A glutamate, one of an adjacent pair on a β-strand, marked one edge of the site on this lipoprotein from Paracoccaceae. Beside the strands lay two helical stretches, one bearing valines and a leucine among charged residues, the other largely basic.

The target sequence was: MPRNITLALLPVLALAACGTPQEQCISRNTSEYRVVSNLLAEVEGNLARGYAWEEREVTRTEWDDCRAVVRNRKGEPVMVSRPCLRNVADTQRYRVPIDPAAEARKRDNLIARRAALAPTANAAIAACKTAYPETKK

The 76-residue minibinder started as: DQRRRRRQRRRRRRFQRQARNLLRQIRRLARRRPSPREKRQVIRDFRQFVQQPGPSSDEEPQAILIAAIMIAVLLA

Here is the predicted structure of the unmutated complex.
């Protein structure tokens, strides 16, 4: 049971869990540079669109299968599946306004931070390529 | 051991929820000009998040790094 369901999730986990030794080395040693780069891309997208995205957790009521124990005609307990209402967590994505001047200042701060991190990130990448050379896949 | 795995899953979910709430708080504050009191509160909330007993997972260092960078760059 759990093994077959795990196979359905493998595409996501394979992306996150796998990686050559070189890729893992680079990932560990460039984390700050990559985080800053991703935030910069987010801020640049906000400026281009004129709005940002926000997420909030909401509770939704969904029909689900609930297990109950009922007695059969012989008085024996059996498990049955019954429809029920469950509160489940969900993520709602919505547009939020930006202050363009404030967003531009964030962009400039992120550009400066990325530039400051670039020499260390480049040295780490070079060191990882030396330590874990790749052959063609 | 199924009990150990269940405890690990609960800790991880709680940590993920707390991390998401902190990052959401920082983003909301960064969209406008926060007051000095609001900046101090976010820093206190971040310290509390860092000082909690962490989950047994690799996700904790990444969430802390993201939050620290967001505070340093977006709320400066």
């Amino acid at each position: 049971m759990p093994r077959n369901i795990t196979l359905a999730l493998l595409p996501v986990l394979a992306l996150a869990a796998c990686g050559t030794p070189q890729e893992q080395c680079i990932s560990r040693n460039t984390s700050e540079y990559r985080v800053v780069s991703n935030l910069l891309a987010e801020v640049e997208g906000n400026l281009a669109r004129g709005y940002a995205w926000e997420e909030r957790e909401v509770t939704r009521t969904e029909w689900d299968d609930c297990r109950a124990v009922v007695r059969n005609r012989k008085g024996e307990p059996v498990m049955v599946s019954r429809p029920c209402l469950r509160n489940v967590a969900d993520t709602q994505r919505y547009r939020v306004p930006i202050d363009p001047a404030a967003e531009a200042r964030k962009r400039d701060n992120l550009i400066a931070r990325r530039a400051a991190l670039a020499p260390t990130a480049n040295a780490a990448i070079a060191a990882c390529k030396t330590a874990y050379p790749e052959t063609k896949k | 051991d199924q009990r150990r795995r269940r405890r690990q899953r609960r800790r991880r979910r709680r940590f993920q929820r707390q991390a998401r709430n902190l990052l959401r708080q920082i983003r909301r504050l960064a969209r406008r000009r926060p007051s000095p009191r609001e900046k101090r509160q976010v820093i206190r909330d971040f310290r509390q998040f860092v000082q909690q007993p962490g989950p047994s997972s690799d996700e904790e260092p990444q969430a802390i790094l993201i939050a620290a960078i967001m505070i340093a760059v977006l709320l400066a």

All structures and binding outcomes here were computed, and none was measured. The starting design could not be placed on the target with confidence.

When the binder underwent Q62E and I66T, both in helix 3, its complex with the target was predicted to form more readily. A defined pose emerged, with E62 forming a salt bridge to the target's R34, and both E62 and T66 resting against its V35. The charge pair plausibly helped fix the helix in place, though neither mutation was tested alone. This mutant became the current lead.

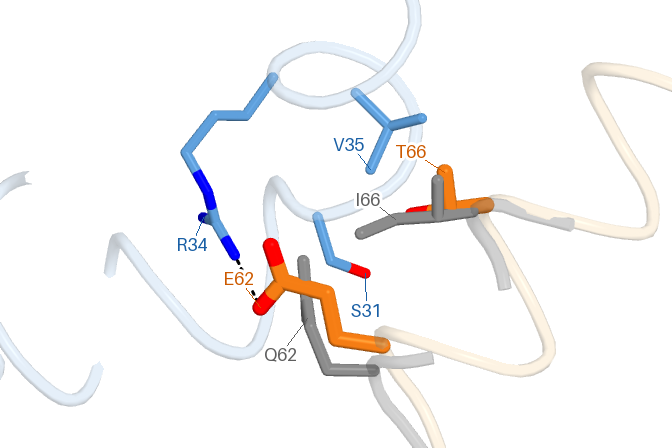
Q62E and I66T near the target's S31, R34 and V35, with old side chains in gray, new ones in orange and target residues in blue. Dashes in these pictures mark polar contacts in a single prediction; some don't hold up in repeat predictions, and the text doesn't count them.

Under R28M, predicted affinity went down. R28, in helix 1, had lain against the target's E54 and formed a salt bridge with it. Methionine offered a long chain without the charge, and the pose became uncertain, suggesting that nonpolar contact alone was insufficient here.

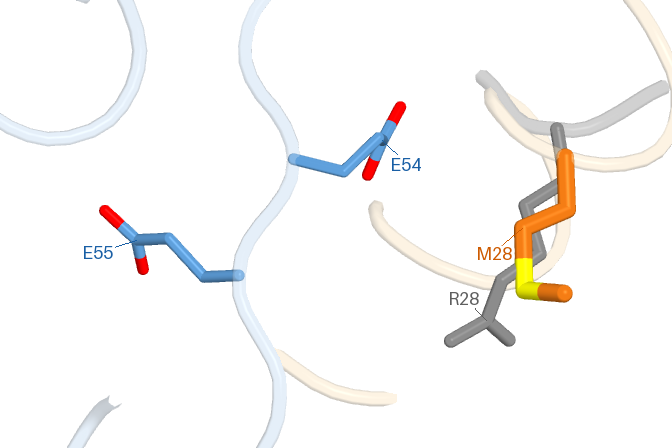
R28M beside the target's E54 and E55.

Owing to R28A and A30R, the modelled complex weakened greatly. The bridge from R28 to E54 was removed, while A30, whose backbone had hydrogen-bonded to the target's K106, became a bulky cation near that lysine. Either could explain why no reliable pose remained.

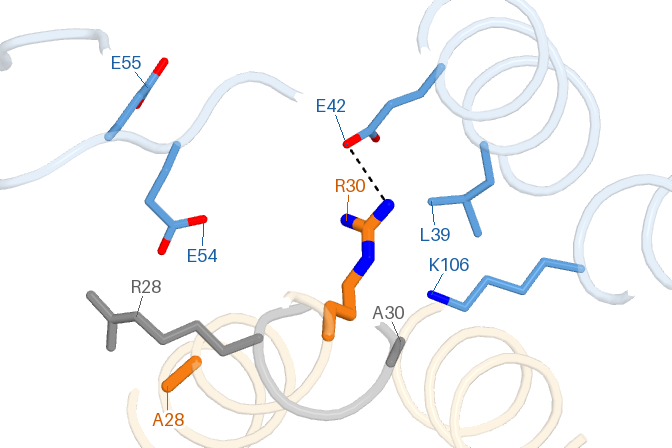
R28A and A30R with the target's E42, E54 and K106.

Next came R31A, and predicted affinity worsened. R31, a turn along helix 1 from R28, had also paired with E54 while leaning on the target's V96. Alanine had neither the charge nor the reach for these roles, and the binder's placement became doubtful.

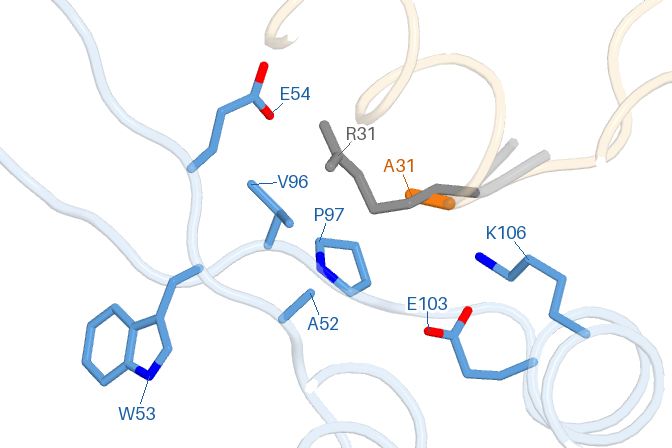
R31A near the target's E54 and V96.

In the mutant R27K with R31M, computed binding was diminished. R27, also in helix 1, had formed a salt bridge with the target's E42. Lysine kept that positive charge, whereas methionine at 31 could not pair with E54. The model found no dependable pose, and the cost could not be divided between the two.

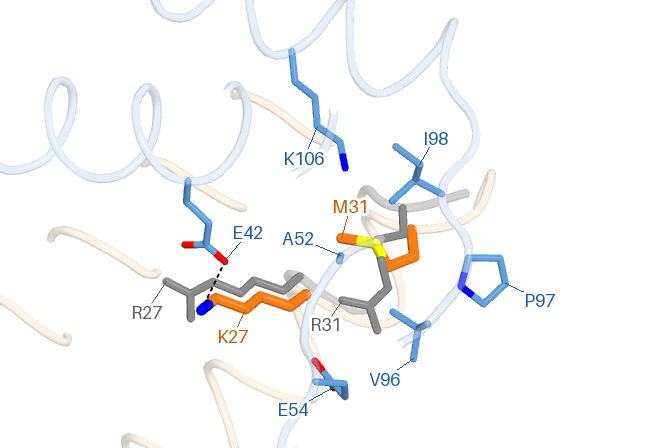
R27K and R31M with the target's E42, E54 and V96.

As for R28P, the binder was predicted to bind far worse, with no clear docking position. Proline gave up the bridge to E54 and, lacking a backbone NH, may also have distorted helix 1, which would explain a heavier penalty than methionine's.

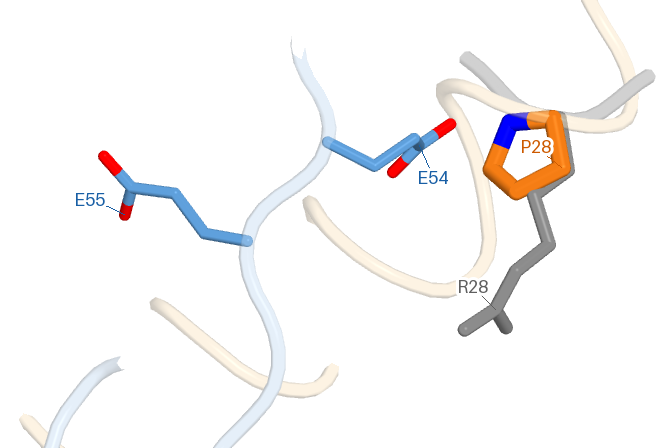
R28P beside the target's E54 and E55.

With R31E and L65N, the complex was expected to form much less readily. The first put an acid where arginine had paired with E54. The second made a polar residue of the helix 3 leucine that had rested on the target's S31 and E32. Both faces of the interface were altered, and the pose was no longer trustworthy.

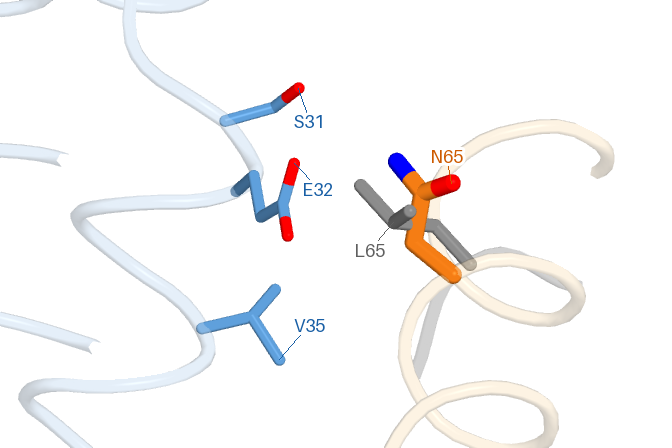
L65N near the target's S31, E32 and V35, with the mutant laid onto the earlier design's pose.

Under I69W, computed affinity fell. I69, in helix 3, had nestled against the target's E32, V35 and V36. Tryptophan left the docking unresolved, probably because its indole was too large for that space.

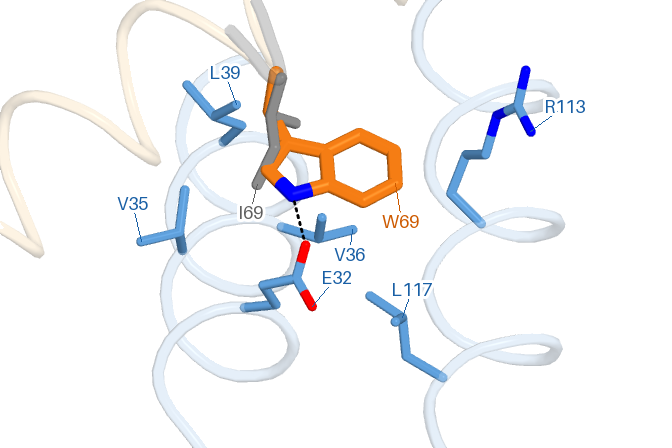
I69W among the target's E32, V35, V36 and L39.

Following R4L and R6P, the modelled complex stayed about as strong, although the pose shifted. Neither position, early in helix 1, touched the target consistently before or after, which may be why even proline was tolerated. The current lead was kept.

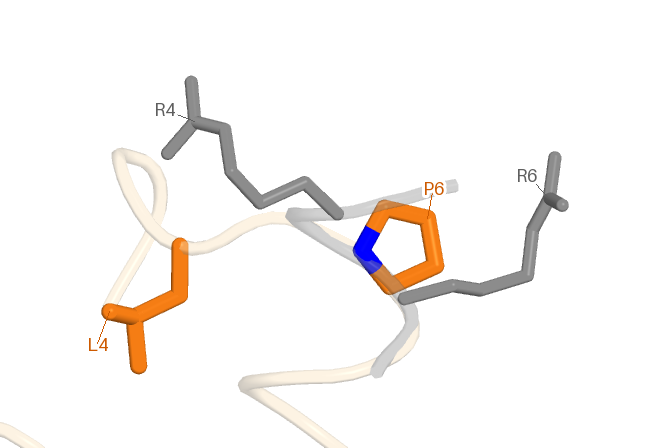
R4L and R6P, with the old binder laid onto the new pose and no target residue close enough to draw.

A67I followed, and predicted affinity dropped as the pose lost definition. A67, in helix 3, had made no lasting contact with the target, so the contacts did not explain this. The larger side chain may have disturbed the binder's own fold.

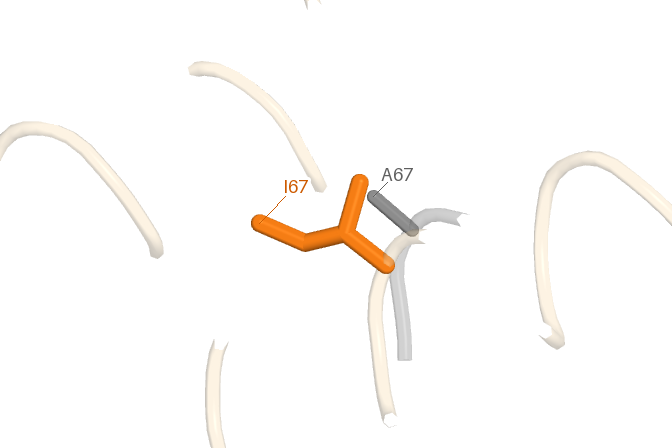
A67I, with no target residue close enough to draw.

For the mutant R20I with L65A, predicted binding was sharply reduced, and no credible pose survived. R20, in helix 1, had no regular partner on the target, while alanine removed most of the side chain that had covered S31 and E32. That made L65A the likelier cause, though it was not isolated.

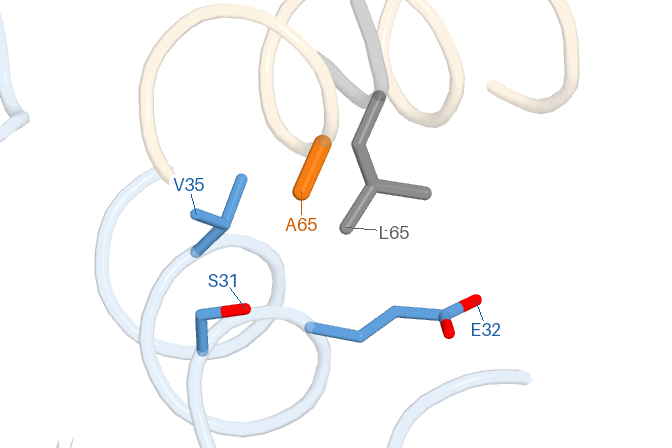
L65A beside the target's S31, E32 and V35.

As for L74S, the binder was predicted to bind about as well as before. L74, near the end of helix 3, had lain along K106, which serine only grazed. The pose moved and the binder's I69 lost touch with E32. Leucine had apparently contributed little here, and the current lead stood.

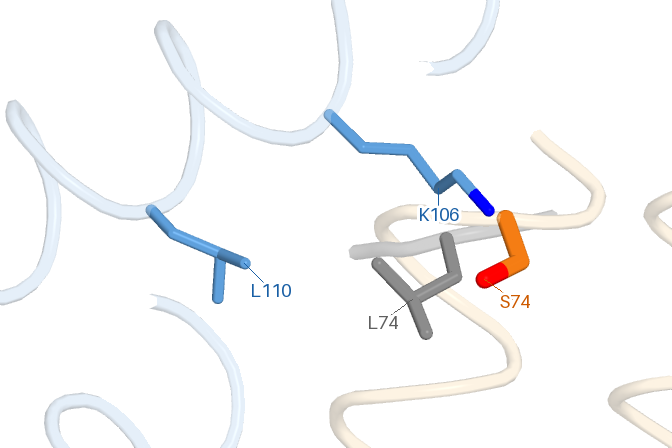
L74S near the target's K106 and L110.

When the binder took R31Q and L65F, the complex was predicted to form far less readily. Glutamine could not replace the salt bridge to E54, and an aromatic ring may have fitted poorly where leucine had met S31 and E32. The placement became unreliable, with either mutation possibly responsible.

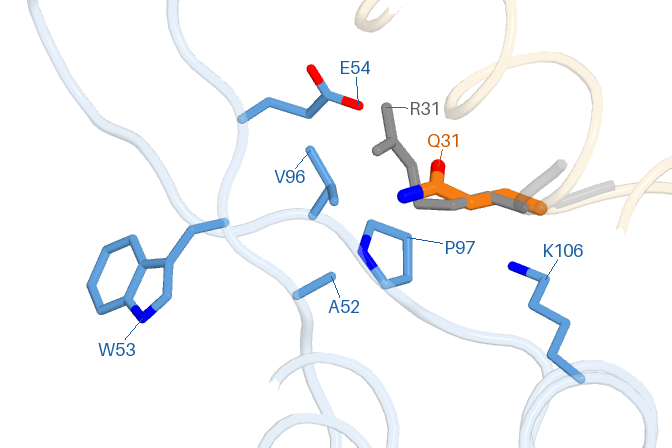
R31Q near the target's E54 and V96.

Under I69V and A72E, predicted affinity went up. The smaller V69 touched the target's V35 and L39, where isoleucine had touched E32, V35 and V36. Nearby in helix 3, A72 had made no stable contact, but E72 reached the target's R113 in a salt bridge. Better fit, the added charge pair or both may have helped, and this mutant became the current lead.

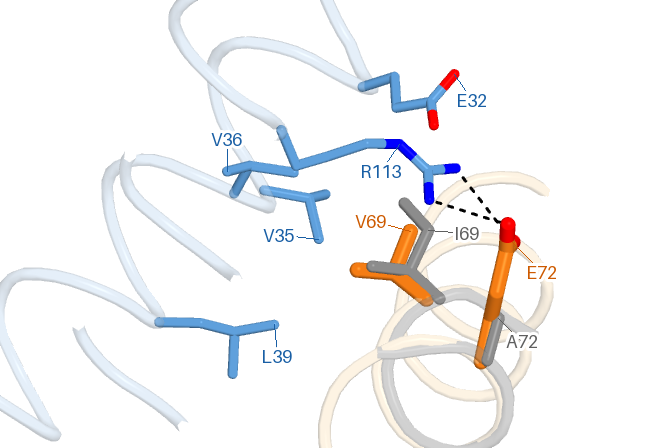
I69V and A72E with the target's V35, L39 and R113.

Owing to L74F, the modelled complex strengthened greatly. In the current lead, L74 had touched the target's K106 and L110. Phenylalanine kept K106 and reached V43 in place of L110, while the binder's E62 settled against V35 again. The ring seemed to span a gap between the target's helices that neither leucine nor serine could fill. This mutation was carried forward too.

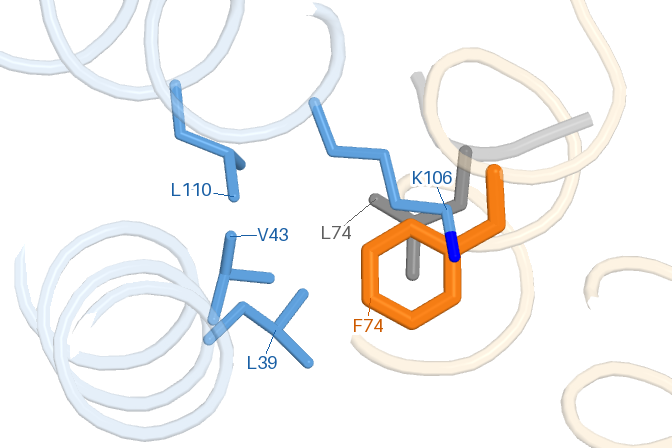
L74F among the target's L39, V43, K106 and L110.

Then came L65E with E72H, and computed affinity worsened severely. L65 had covered S31, E32 and V35. Glutamate hydrogen-bonded to S31, but left V35 and brought its charge close to the target's E32. Histidine at 72 lost the bridge to R113. Repulsion and the missing bridge presumably outweighed both the hydrogen bond and a new contact between the binder's F74 and L110.

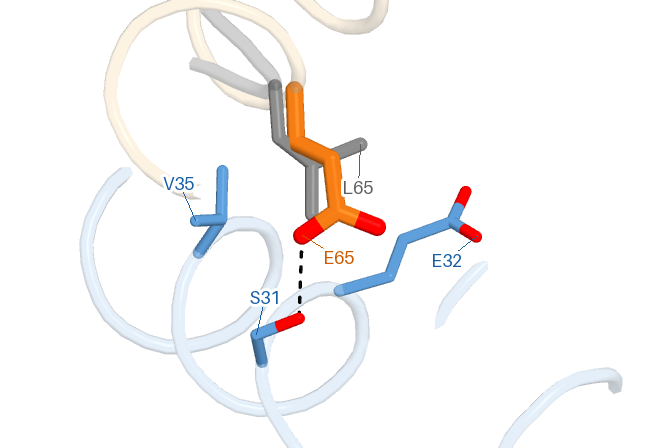
L65E beside the target's S31, E32 and V35.

In the mutant R27H with R28T, predicted binding was greatly diminished. Histidine scarcely reached E42, and threonine made only a hydrogen bond to E54. Both arginines had formed salt bridges, which shorter, largely uncharged side chains apparently could not replace.

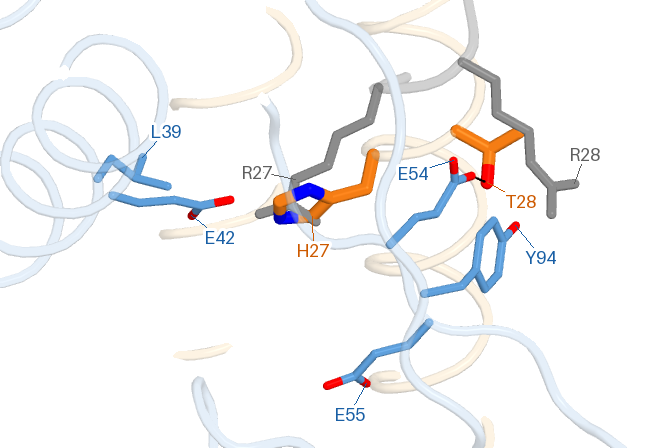
R27H and R28T with the target's E42 and E54.

As for R28K with R31K, the binder was predicted to bind worse. K31 kept the bridge to E54 and the contact with V96, but K28 merely lay against E54 without pairing. Charge alone seemed insufficient, perhaps because arginine's broad guanidinium group engages a carboxylate more easily.

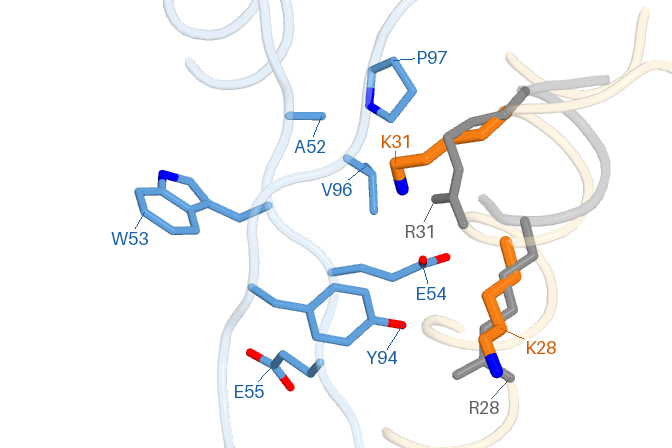
R28K and R31K near the target's E54 and V96.

The best design overall carried Q62E, I66T, I69V, A72E and L74F. It had a confidently modelled interface and was predicted to bind far better than the start.

Its sequence was: DQRRRRRQRRRRRRFQRQARNLLRQIRRLARRRPSPREKRQVIRDFRQFVQQPGPSSDEEPEAILTAAVMIEVFLA

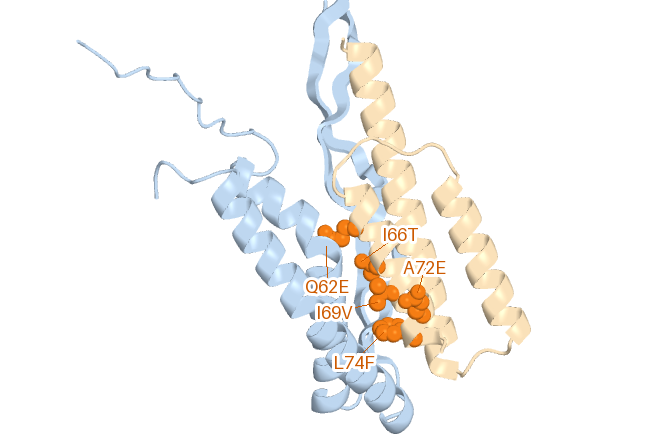
The whole final complex, with the target in pale blue, the binder in pale orange and side chains that differ from the start as orange spheres.

The predictions favored a binder with two distinct faces. Helix 1 supplied arginines for the target's acids: R28 and R31 for E54, and R27 for E42, although 27 was never changed alone. The binder's R24 also hydrogen-bonded to the backbone of E55. Helix 3 supplied glutamates at 62 and 72 for the target's R34 and R113, along with a largely nonpolar surface. There L65, T66, V69 and M70 covered the patch around V35 and L39, V73 lay against the helix bearing L110, and an aromatic ring at 74, the clearest single gain, reached V43 and K106.

The predictions argued against replacing the arginines facing E54, even with a pair of lysines, and against large side chains at 67 or 69. Leucine looked safest at 65, though every alternative came with a second mutation. Like charges also seemed best kept apart, as with an acid beside the target's E32. One such pairing remained untested, between the binder's loop residue R33 and the target's R105.